A phenylalanine projected from a surface loop of the target, a bacterial GIY-YIG catalytic domain-containing protein, in a site otherwise rich in arginine, lysine and polar side chains. A 76-residue minibinder was modelled against this site and altered by one or two mutations at a time. Each design was compared with the parent sequence, meaning the best design up to that point. All structures and binding outcomes described here were computed, and none was measured.

Target sequence: METLKVKTIRDNDIRITNNPIVYYWWFKTKSLDKLLKKISGLYDNNRLKTRNFENENYTLLYIGQAKNGHNRLVKYHIYDSSNFHSRGVENGRLSSLRTTLCGLLDLPMSTSKKEINEFMDSNCIVEWEVYTTDELDIIEKRNIRNNYLPLNYQNTVGILTKEHRKALSDAKKMMRK

Starting binder sequence: SEEEKDSYYDTYSPEEKEKLGKDLVEEAKQYAKKYKKENGKLPIEEFKNELDMFDKDFQEFIKKVMEKALEEVKNN

Here is the predicted structure of the unmutated complex.
């Protein structure tokens, strides 16, 4: 399992594995008041998991899977790169994590690539584990059930409240511009 | 209600899906036209490799976008 700051990946053009992975997004705990303001009172703070990394506290907020680790974690989430780049972003054609950050931080999707990149660089570390493709769905669902993930949407029915999920969906819809 | 659906993509209305689809097909066509001009062939493998990049709940939709774009460029 490898852990890196998003800034380190971006600044050094780090390539990770092309193998299937489950990946973990940790956010500086001191950034949560700003990041989670729109869902304040809708999530259970006592269920959040924290860790220390390089003398800073981080909170686990988002888990995902990728059939190709580099393509999804690095190219799609971190770099926001795609052959379909300039159209559709105002209608939500971004990674699920990036649309969620735009929604929660009040950043219009079509114009905020730089601001989201800066937020990730300042506040995020990522880690990942290699699996087989066939294991990905099972491992991801287990992690979503076991780790209480306020930024995940898919597979959270019955884990996050209806009010929480609505707040996420509404926040994203408001920023499709 | 929309917020009880497991997939975020399923929270889009039919109108929202149509608008997004039209935008994506146009951009995929522009990419495919440029790729065909530069490489003498359609970007079949590039689109296939890029598909796994997208959110799982969008992949079926994106696959249809790519197929439509390739079909439209193929006849030009």
């Amino acid at each position: 399992m490898e852990t890196l700051k998003v800034k380190t990946i971006r600044d050094n053009d780090i390539r990770i594995t092309n193998n299937p992975i489950v990946y973990y997004w940790w956010f500086k705990t001191k950034s949560l008041d700003k990041l989670l303001k729109k869902i304040s009172g809708l999530y259970d703070n006592n269920r959040l998991k924290t860790r220390n990394f390089e003398n800073e506290n981080y909170t686990l907020l988002y888990i995902g899977q990728a059939k190709n680790g580099h393509n999804r974690l690095v190219k799609y989430h971190i770099y926001d790169s795609s052959n379909f780049h300039s159209r559709g972003v105002e209608n939500g054609r971004l990674s699920s994590l990036r649309t969620t950050l735009c929604g929660l931080l009040d950043l219009p999707m079509s114009t905020s690539k730089k601001e989201i990149n800066e937020f990730m660089d300042s506040n995020c570390i990522v880690e990942w584990e290699v699996y087989t493709t066939d294991e990905l769905d099972i491992i991801e669902k287990r992690n979503i059930r076991n780790n209480y993930l306020p930024l995940n949407y898919q597979n959270t029915v019955g884990i996050l409240t209806k009010e929480h999920r609505k707040a996420l969906s509404d926040a994203k819809k408001m920023m499709r511009k | 209600s929309e917020e009880e659906k497991d997939s975020y993509y399923d929270t889009y209305s039919p109108e929202e899906k149509e608008k997004l689809g039209k935008d994506l097909v146009e951009e995929a066509k522009q990419y495919a036209k440029k790729y065909k001009k530069e490489n003498g062939k359609l970007p079949i493998e590039e689109f296939k490799n890029e598909l796994d990049m997208f959110d799982k709940d969008f992949q079926e939709f994106i696959k249809k976008v790519m197929e439509k774009a390739l079909e439209e460029v193929k006849n030009n």

In the starting complex, the binder's N-terminal loop lay along the target's Tyr153 to Asn155 and Lys162 to Arg176. The binder's three helices gathered around the target's Phe84, while the short loop between the second and third faced the target's Arg72, Tyr76 and Ser96.

The first design changed aspartate 55 to tyrosine in that short loop. The aspartate had formed a salt bridge with the target's Arg72 and hydrogen bonds with both the side chain and backbone of Ser96. Predicted binding was much weaker. The tyrosine lay against the target's Leu94, Ser95 and Ser96 and kept the backbone bond, but this packing apparently could not replace the charged interaction.

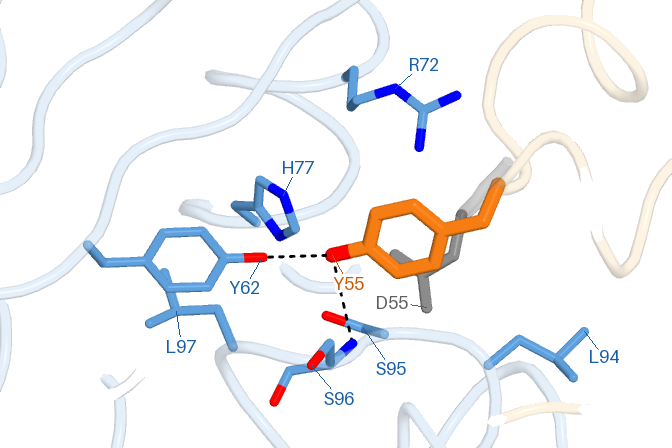
Aspartate 55 to tyrosine, with the old side chain in gray, the new one in orange and target residues, including Arg72 and Ser96, in blue. In every panel, a dashed line is a polar contact in that particular model; the text follows the consensus of the predictions, so the two can differ.

The next design, aspartate 55 to serine, put a small hydroxyl group in place of the same carboxylate. It was expected to reduce affinity sharply. Ser55 made no stable contact, and the binder adopted a different pose, suggesting that the aspartate had helped fix its orientation.

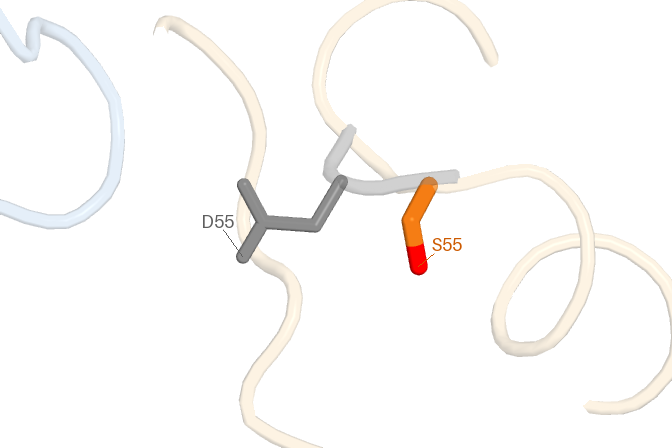
Aspartate 55 to serine, with the old binder superimposed on the new pose.

Tyrosine 8 to aspartate was then combined with lysine 56 to aspartate. In the N-terminal loop, Tyr8 had rested against the target's Tyr153, Ser169 and Lys172 and hydrogen-bonded to Arg176; in the third helix, Lys56 had paired with the target's Asp137. The pair was predicted to boost binding and was carried into the parent sequence. Asp8 formed a salt bridge with the target's Lys172. Asp56 formed another with the target's Arg72 and hydrogen-bonded to Gln65, although it lay near the like charges of Asp137 and Glu140. Added negative charge plausibly suited this basic surface, but neither mutation was tested alone.

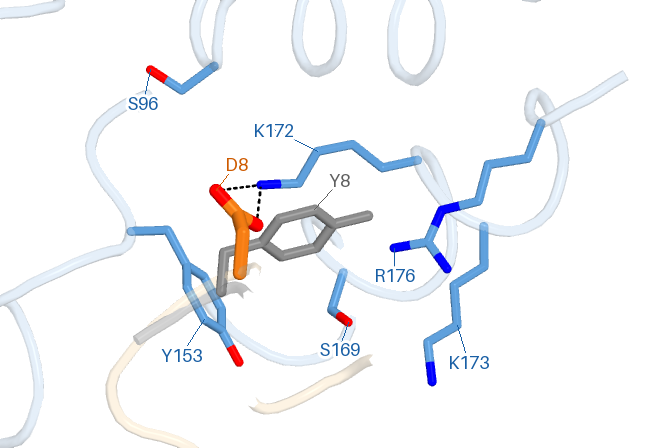
Tyrosine 8 to aspartate, near the target's Tyr153, Lys172 and Arg176.

Glutamate 4 to leucine altered an N-terminal residue that now touched the target's Val157 and Lys162 and formed a salt bridge with Arg165. Predicted binding was weaker. The leucine lay against the target's Arg165 and Lys166, where it could cover their aliphatic portions but not complement their charges, which probably explained the loss.

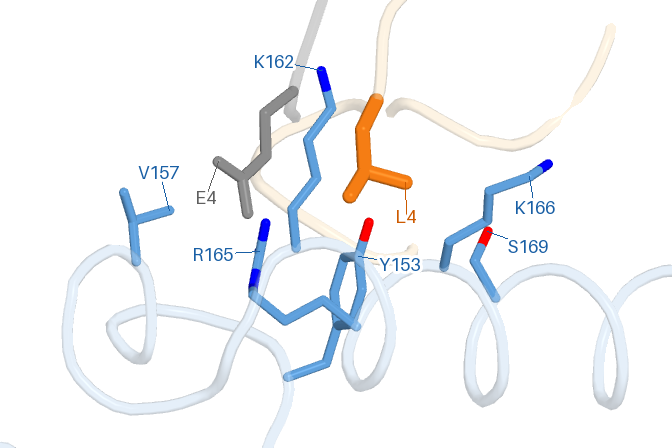
Glutamate 4 to leucine, near the target's Lys162, Arg165 and Lys166.

In the first helix, tyrosine 31 to asparagine replaced a ring that had rested on the target's Asn83. This was predicted to diminish binding. Asn31 hydrogen-bonded to the backbone of the target's Phe84, but one polar contact seemed a poor exchange for the broad aromatic surface.

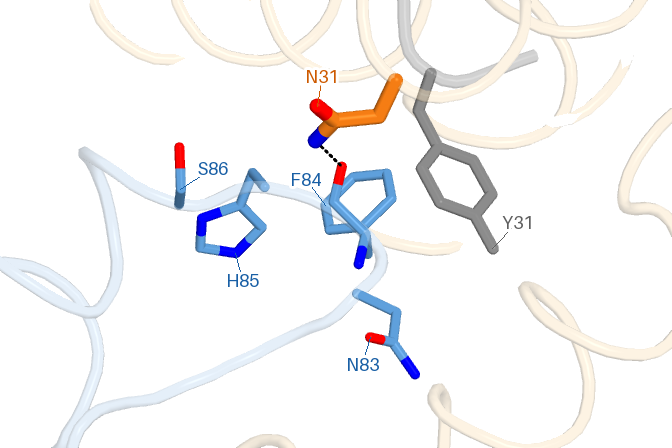
Tyrosine 31 to asparagine, beside the target's Asn83 and Phe84.

Another design paired aspartate 6 to proline with phenylalanine 58 to histidine. The backbone of Asp6 had hydrogen-bonded to the target's Arg165, and Phe58, in the third helix, had packed against the target's Arg93. Together they were expected to reduce affinity greatly. Pro6 only grazed the target, and His58 had no persistent contact. Proline restricts the backbone and histidine is smaller and more polar than phenylalanine, so either could have been responsible.

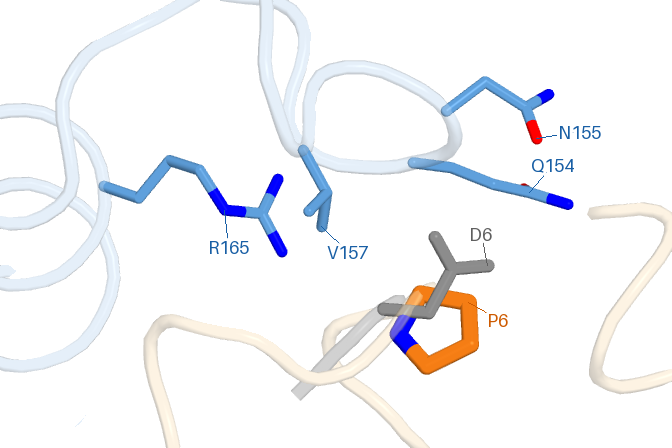
Aspartate 6 to proline, near the target's Asn155 and Arg165.

Aspartate 55 to tyrosine was revisited in the current parent sequence, where the aspartate paired with the target's Arg93 and hydrogen-bonded to Tyr76 and Ser96. Predicted binding was far weaker. The ring merely lay against the target's Arg72, and the loss of the entire polar network was the likely cause.

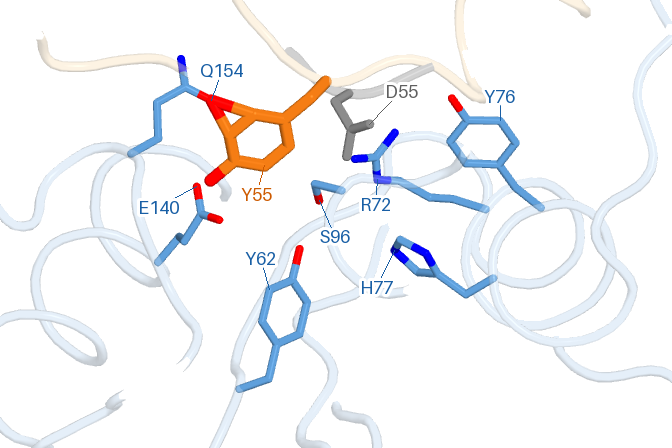
Aspartate 55 to tyrosine, among the target's Arg72, Tyr76 and Ser96.

Glutamate 16 to aspartate and lysine 19 to glutamate were introduced together in the first helix. Glu16 had formed a salt bridge with the target's Arg176, while Lys19 had paired with the target's Glu90 and touched Asn91. The design was predicted to diminish binding markedly. Neither replacement held a contact. The shorter acid may have fallen short of the arginine, and the reversed charge may have been repelled by Glu90, so negative charge appeared useful only where it met a partner.

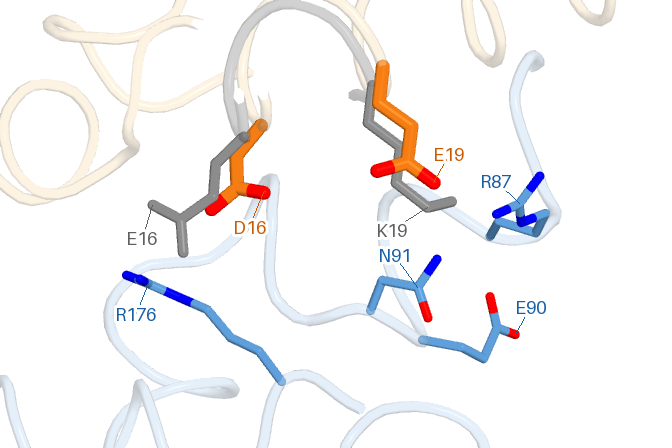
Glutamate 16 to aspartate and lysine 19 to glutamate, with the target's Glu90, Asn91 and Arg176.

Aspartate 55 to alanine was next combined with aspartate 57 to phenylalanine. Asp55 had engaged the target's Tyr76, Arg93 and Ser96, and Asp57, in the third helix, had rested on the target's Gln154. A large reduction in affinity was expected. Phe57 still touched Gln154, whereas Ala55 only brushed the target's Arg72. Losing the carboxylate at position 55 could have sufficed, although the phenylalanine's share was unknown.

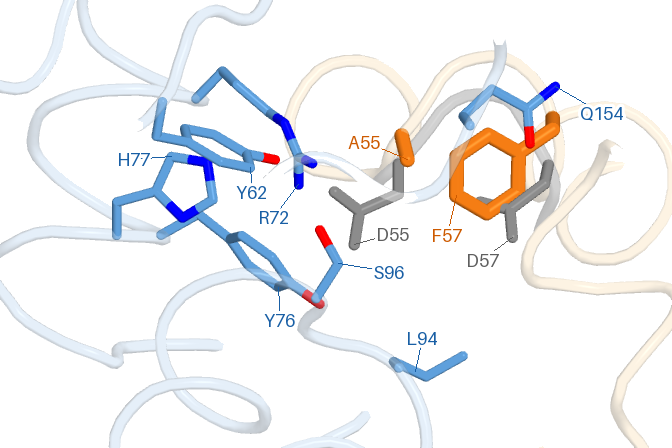
Aspartate 55 to alanine and aspartate 57 to phenylalanine, with the target's Arg72, Ser96 and Gln154.

Asparagine 49 to aspartate added a charge in the second helix, at a residue in marginal contact with the target's Asn71. Predicted binding was weaker. The aspartate's contact was equally marginal, and the local interactions offered no explanation.

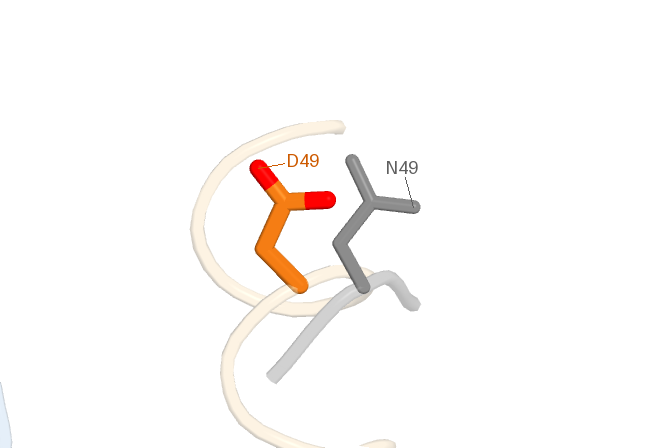
Asparagine 49 to aspartate, with no target residue close enough to be drawn.

Aspartate 55 to serine was also examined in this parent sequence, replacing the partner of the target's Tyr76, Arg93 and Ser96. It was predicted to diminish binding severely. The serine scarcely reached the target's Arg72 and reproduced none of the old bonds. Since small and large neutral residues had fared alike, the position appeared to need the carboxylate itself.

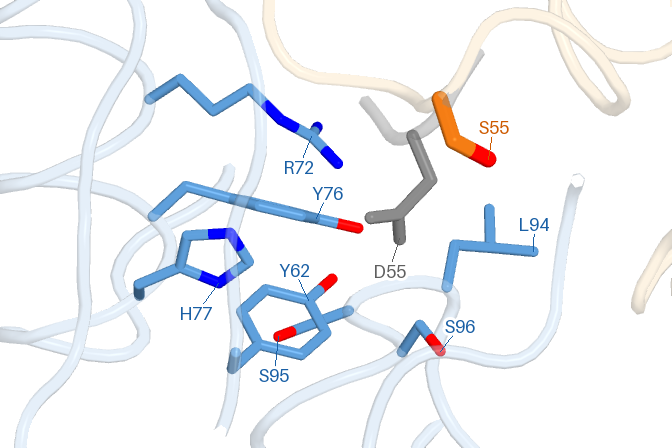
Aspartate 55 to serine, near the target's Arg72, Tyr76 and Ser96.

The following design combined lysine 5 to methionine with aspartate 6 to glycine, at two loop residues whose backbones had hydrogen-bonded to the target's Arg165. It was expected to reduce affinity. Met5 kept its bond, and Gly6 instead bonded backbone to backbone with the target's Asn155, but the binder's Glu4 lost its salt bridge to Arg165. A more flexible loop was one possible cause, though the two mutations could not be separated.

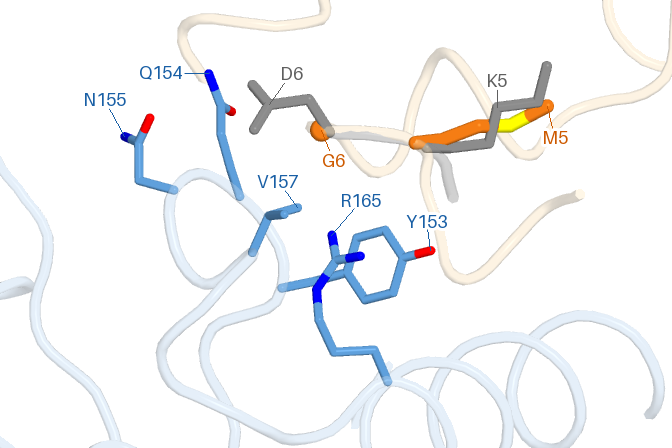
Lysine 5 to methionine and aspartate 6 to glycine, beside the target's Asn155 and Arg165.

Lysine 5 to arginine was paired with aspartate 57 to proline. Lys5 had met the target's Arg165 through its backbone, and Asp57 had touched the target's Gln154. Predicted binding was much weaker. Arg5 preserved the backbone bond, but Pro57 made no lasting contact, and the binder's Glu4 again lost its salt bridge. Proline may have distorted the third helix close to Asp55, although a contribution from the arginine could not be excluded.

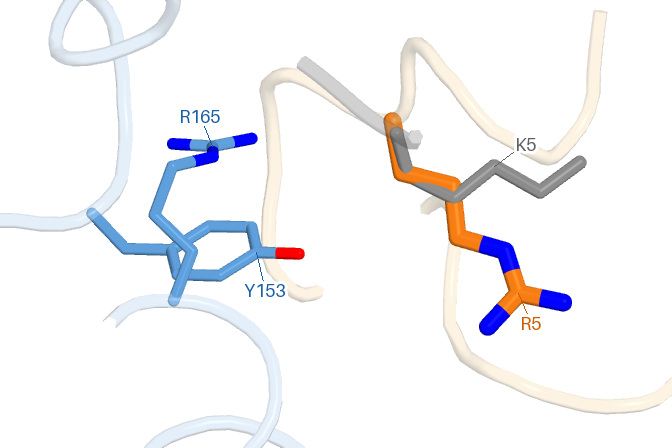
Lysine 5 to arginine, near the target's Tyr153 and Arg165.

Glutamate 4 to threonine was tested with leucine 24 to glycine. Glu4 had paired with the target's Arg165, and Leu24, in the first helix, had lain against the target's Arg93. The combination was predicted to diminish binding. Neither new residue stayed in contact. Threonine, like leucine before it, lacked the charge for Arg165, while glycine removed packing surface and tends to destabilize helices; both may have contributed.

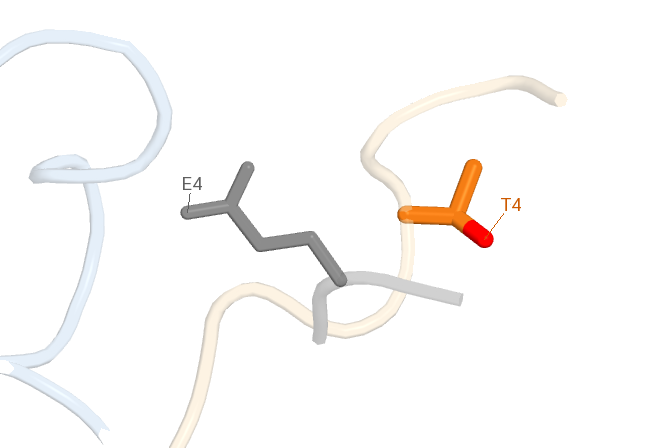
Glutamate 4 to threonine, with the old binder superimposed on the new pose.

In the short loop, phenylalanine 54 to glutamate replaced a ring that had packed against the target's Tyr76 and Phe84, its backbone hydrogen-bonded to Arg72. The mutation was expected to reduce affinity substantially. The pose shifted, and Glu54 formed a salt bridge with the target's Arg72 and hydrogen bonds with Tyr62 and Ser96. These polar contacts apparently did not compensate for the lost aromatic packing.

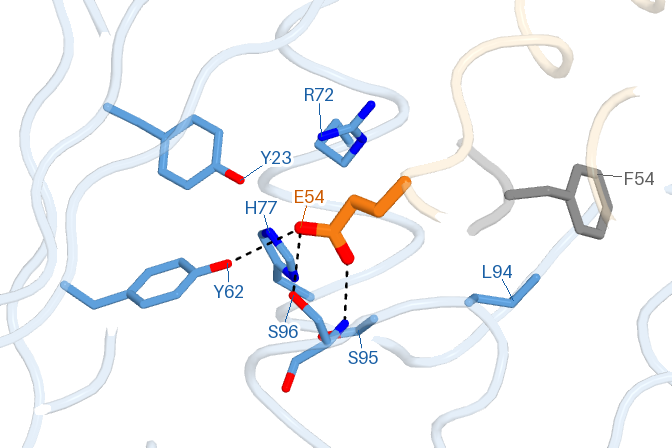
Phenylalanine 54 to glutamate, with the old binder superimposed on the new pose near the target's Tyr62, Arg72 and Ser96.

Methionine 53 to tyrosine changed the neighboring residue in the second helix, which had lain against the target's Lys75 and Tyr76 and bonded to Arg72 through its backbone. Predicted binding was far weaker. The tyrosine kept the packing, reached the target's Asn71 and Ser82 and hydrogen-bonded to Lys75, but the backbone bond disappeared, as did the distant salt bridge of the binder's Glu4. The rigid ring may have seated the binder less well than flexible methionine did.

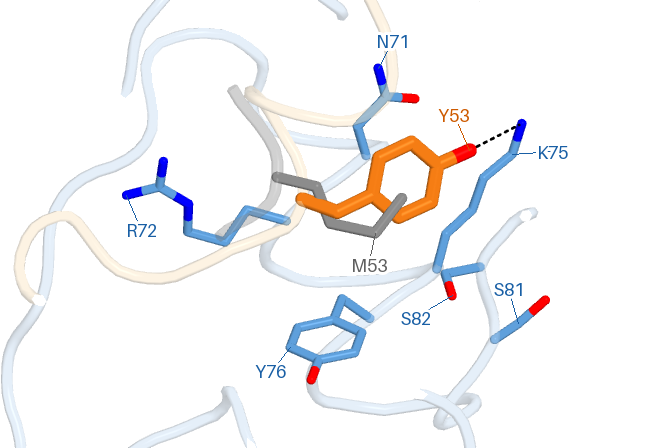
Methionine 53 to tyrosine, among the target's Asn71, Arg72, Lys75 and Tyr76.

Aspartate 6 to asparagine removed a charge from the N-terminal residue whose backbone had bonded to the target's Arg165. This was expected to enhance affinity, and the design became the parent sequence. Asn6 retained that bond and added hydrogen bonds to the side chain and backbone of the target's Asn155, including one between the two backbones. An amide can donate as well as accept hydrogen bonds, which probably suited this neutral polar partner.

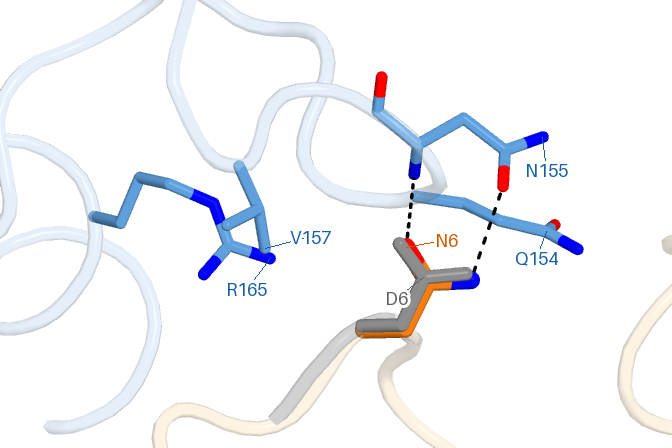
Aspartate 6 to asparagine, beside the target's Asn155 and Arg165.

Asparagine 6 to threonine then replaced the residue bridging the target's Asn155 and Arg165. Predicted binding was weaker. Thr6 made only glancing contacts and none of those hydrogen bonds, perhaps because its short, branched side chain had neither the reach nor the backbone preferences of asparagine.

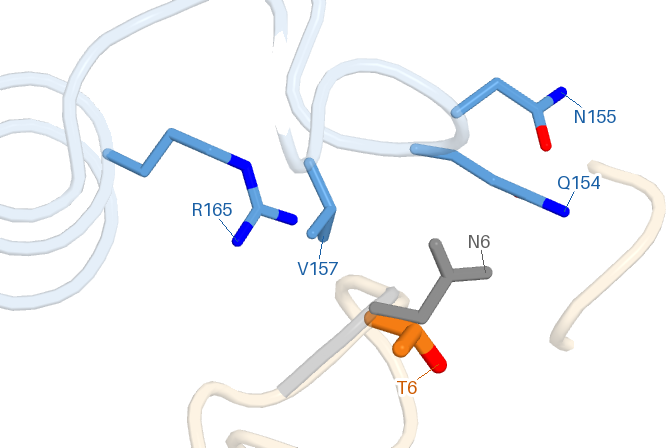
Asparagine 6 to threonine, near the target's Gln154, Asn155 and Arg165.

The best design overall therefore carried aspartate 6 to asparagine, tyrosine 8 to aspartate and lysine 56 to aspartate. Its predicted binding was stronger than that of the starting binder, and its interface was modelled with confidence.

Final binder sequence: SEEEKNSDYDTYSPEEKEKLGKDLVEEAKQYAKKYKKENGKLPIEEFKNELDMFDDDFQEFIKKVMEKALEEVKNN

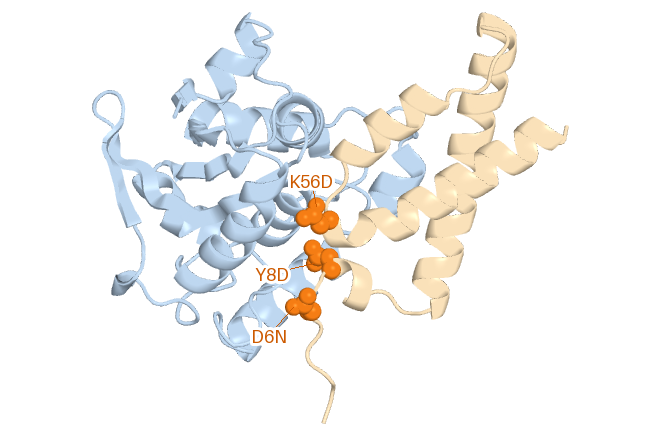
The whole final complex, with the target in pale blue, the binder in pale orange and the side chains that differ from the start as orange spheres.

Taken together, the predictions favored a binder with well-placed acids around a hydrophobic center. The clearest preference was for aspartate at position 55, facing the target's Arg93 and Ser96. Glutamate at position 4 suited the target's Arg165, and aspartates at 8 and 56, favored as a pair, met its Lys172 and Arg72. Position 6 was best served by a neutral amide directed at the target's Asn155. For packing, the predictions favored phenylalanine at 54 and flexible methionine at 53 against the target's Tyr76, and tyrosine at 31 against its Asn83. The binder's Ala28, Phe47 and Met66 surrounded the target's Phe84 but were never varied, and the evidence for its Leu24 and Phe58, against the target's Arg93, came only from paired mutations.

The predictions disfavored neutral residues at binder positions 4 and 55, polar replacements for the rings at 31 and 54, and a ring at 53. Designs that introduced proline or glycine also fared worse, though always alongside a second mutation. Nor was negative charge favored indiscriminately: an acid was best kept away from position 49 and from places where it would displace aromatic packing or an existing salt bridge.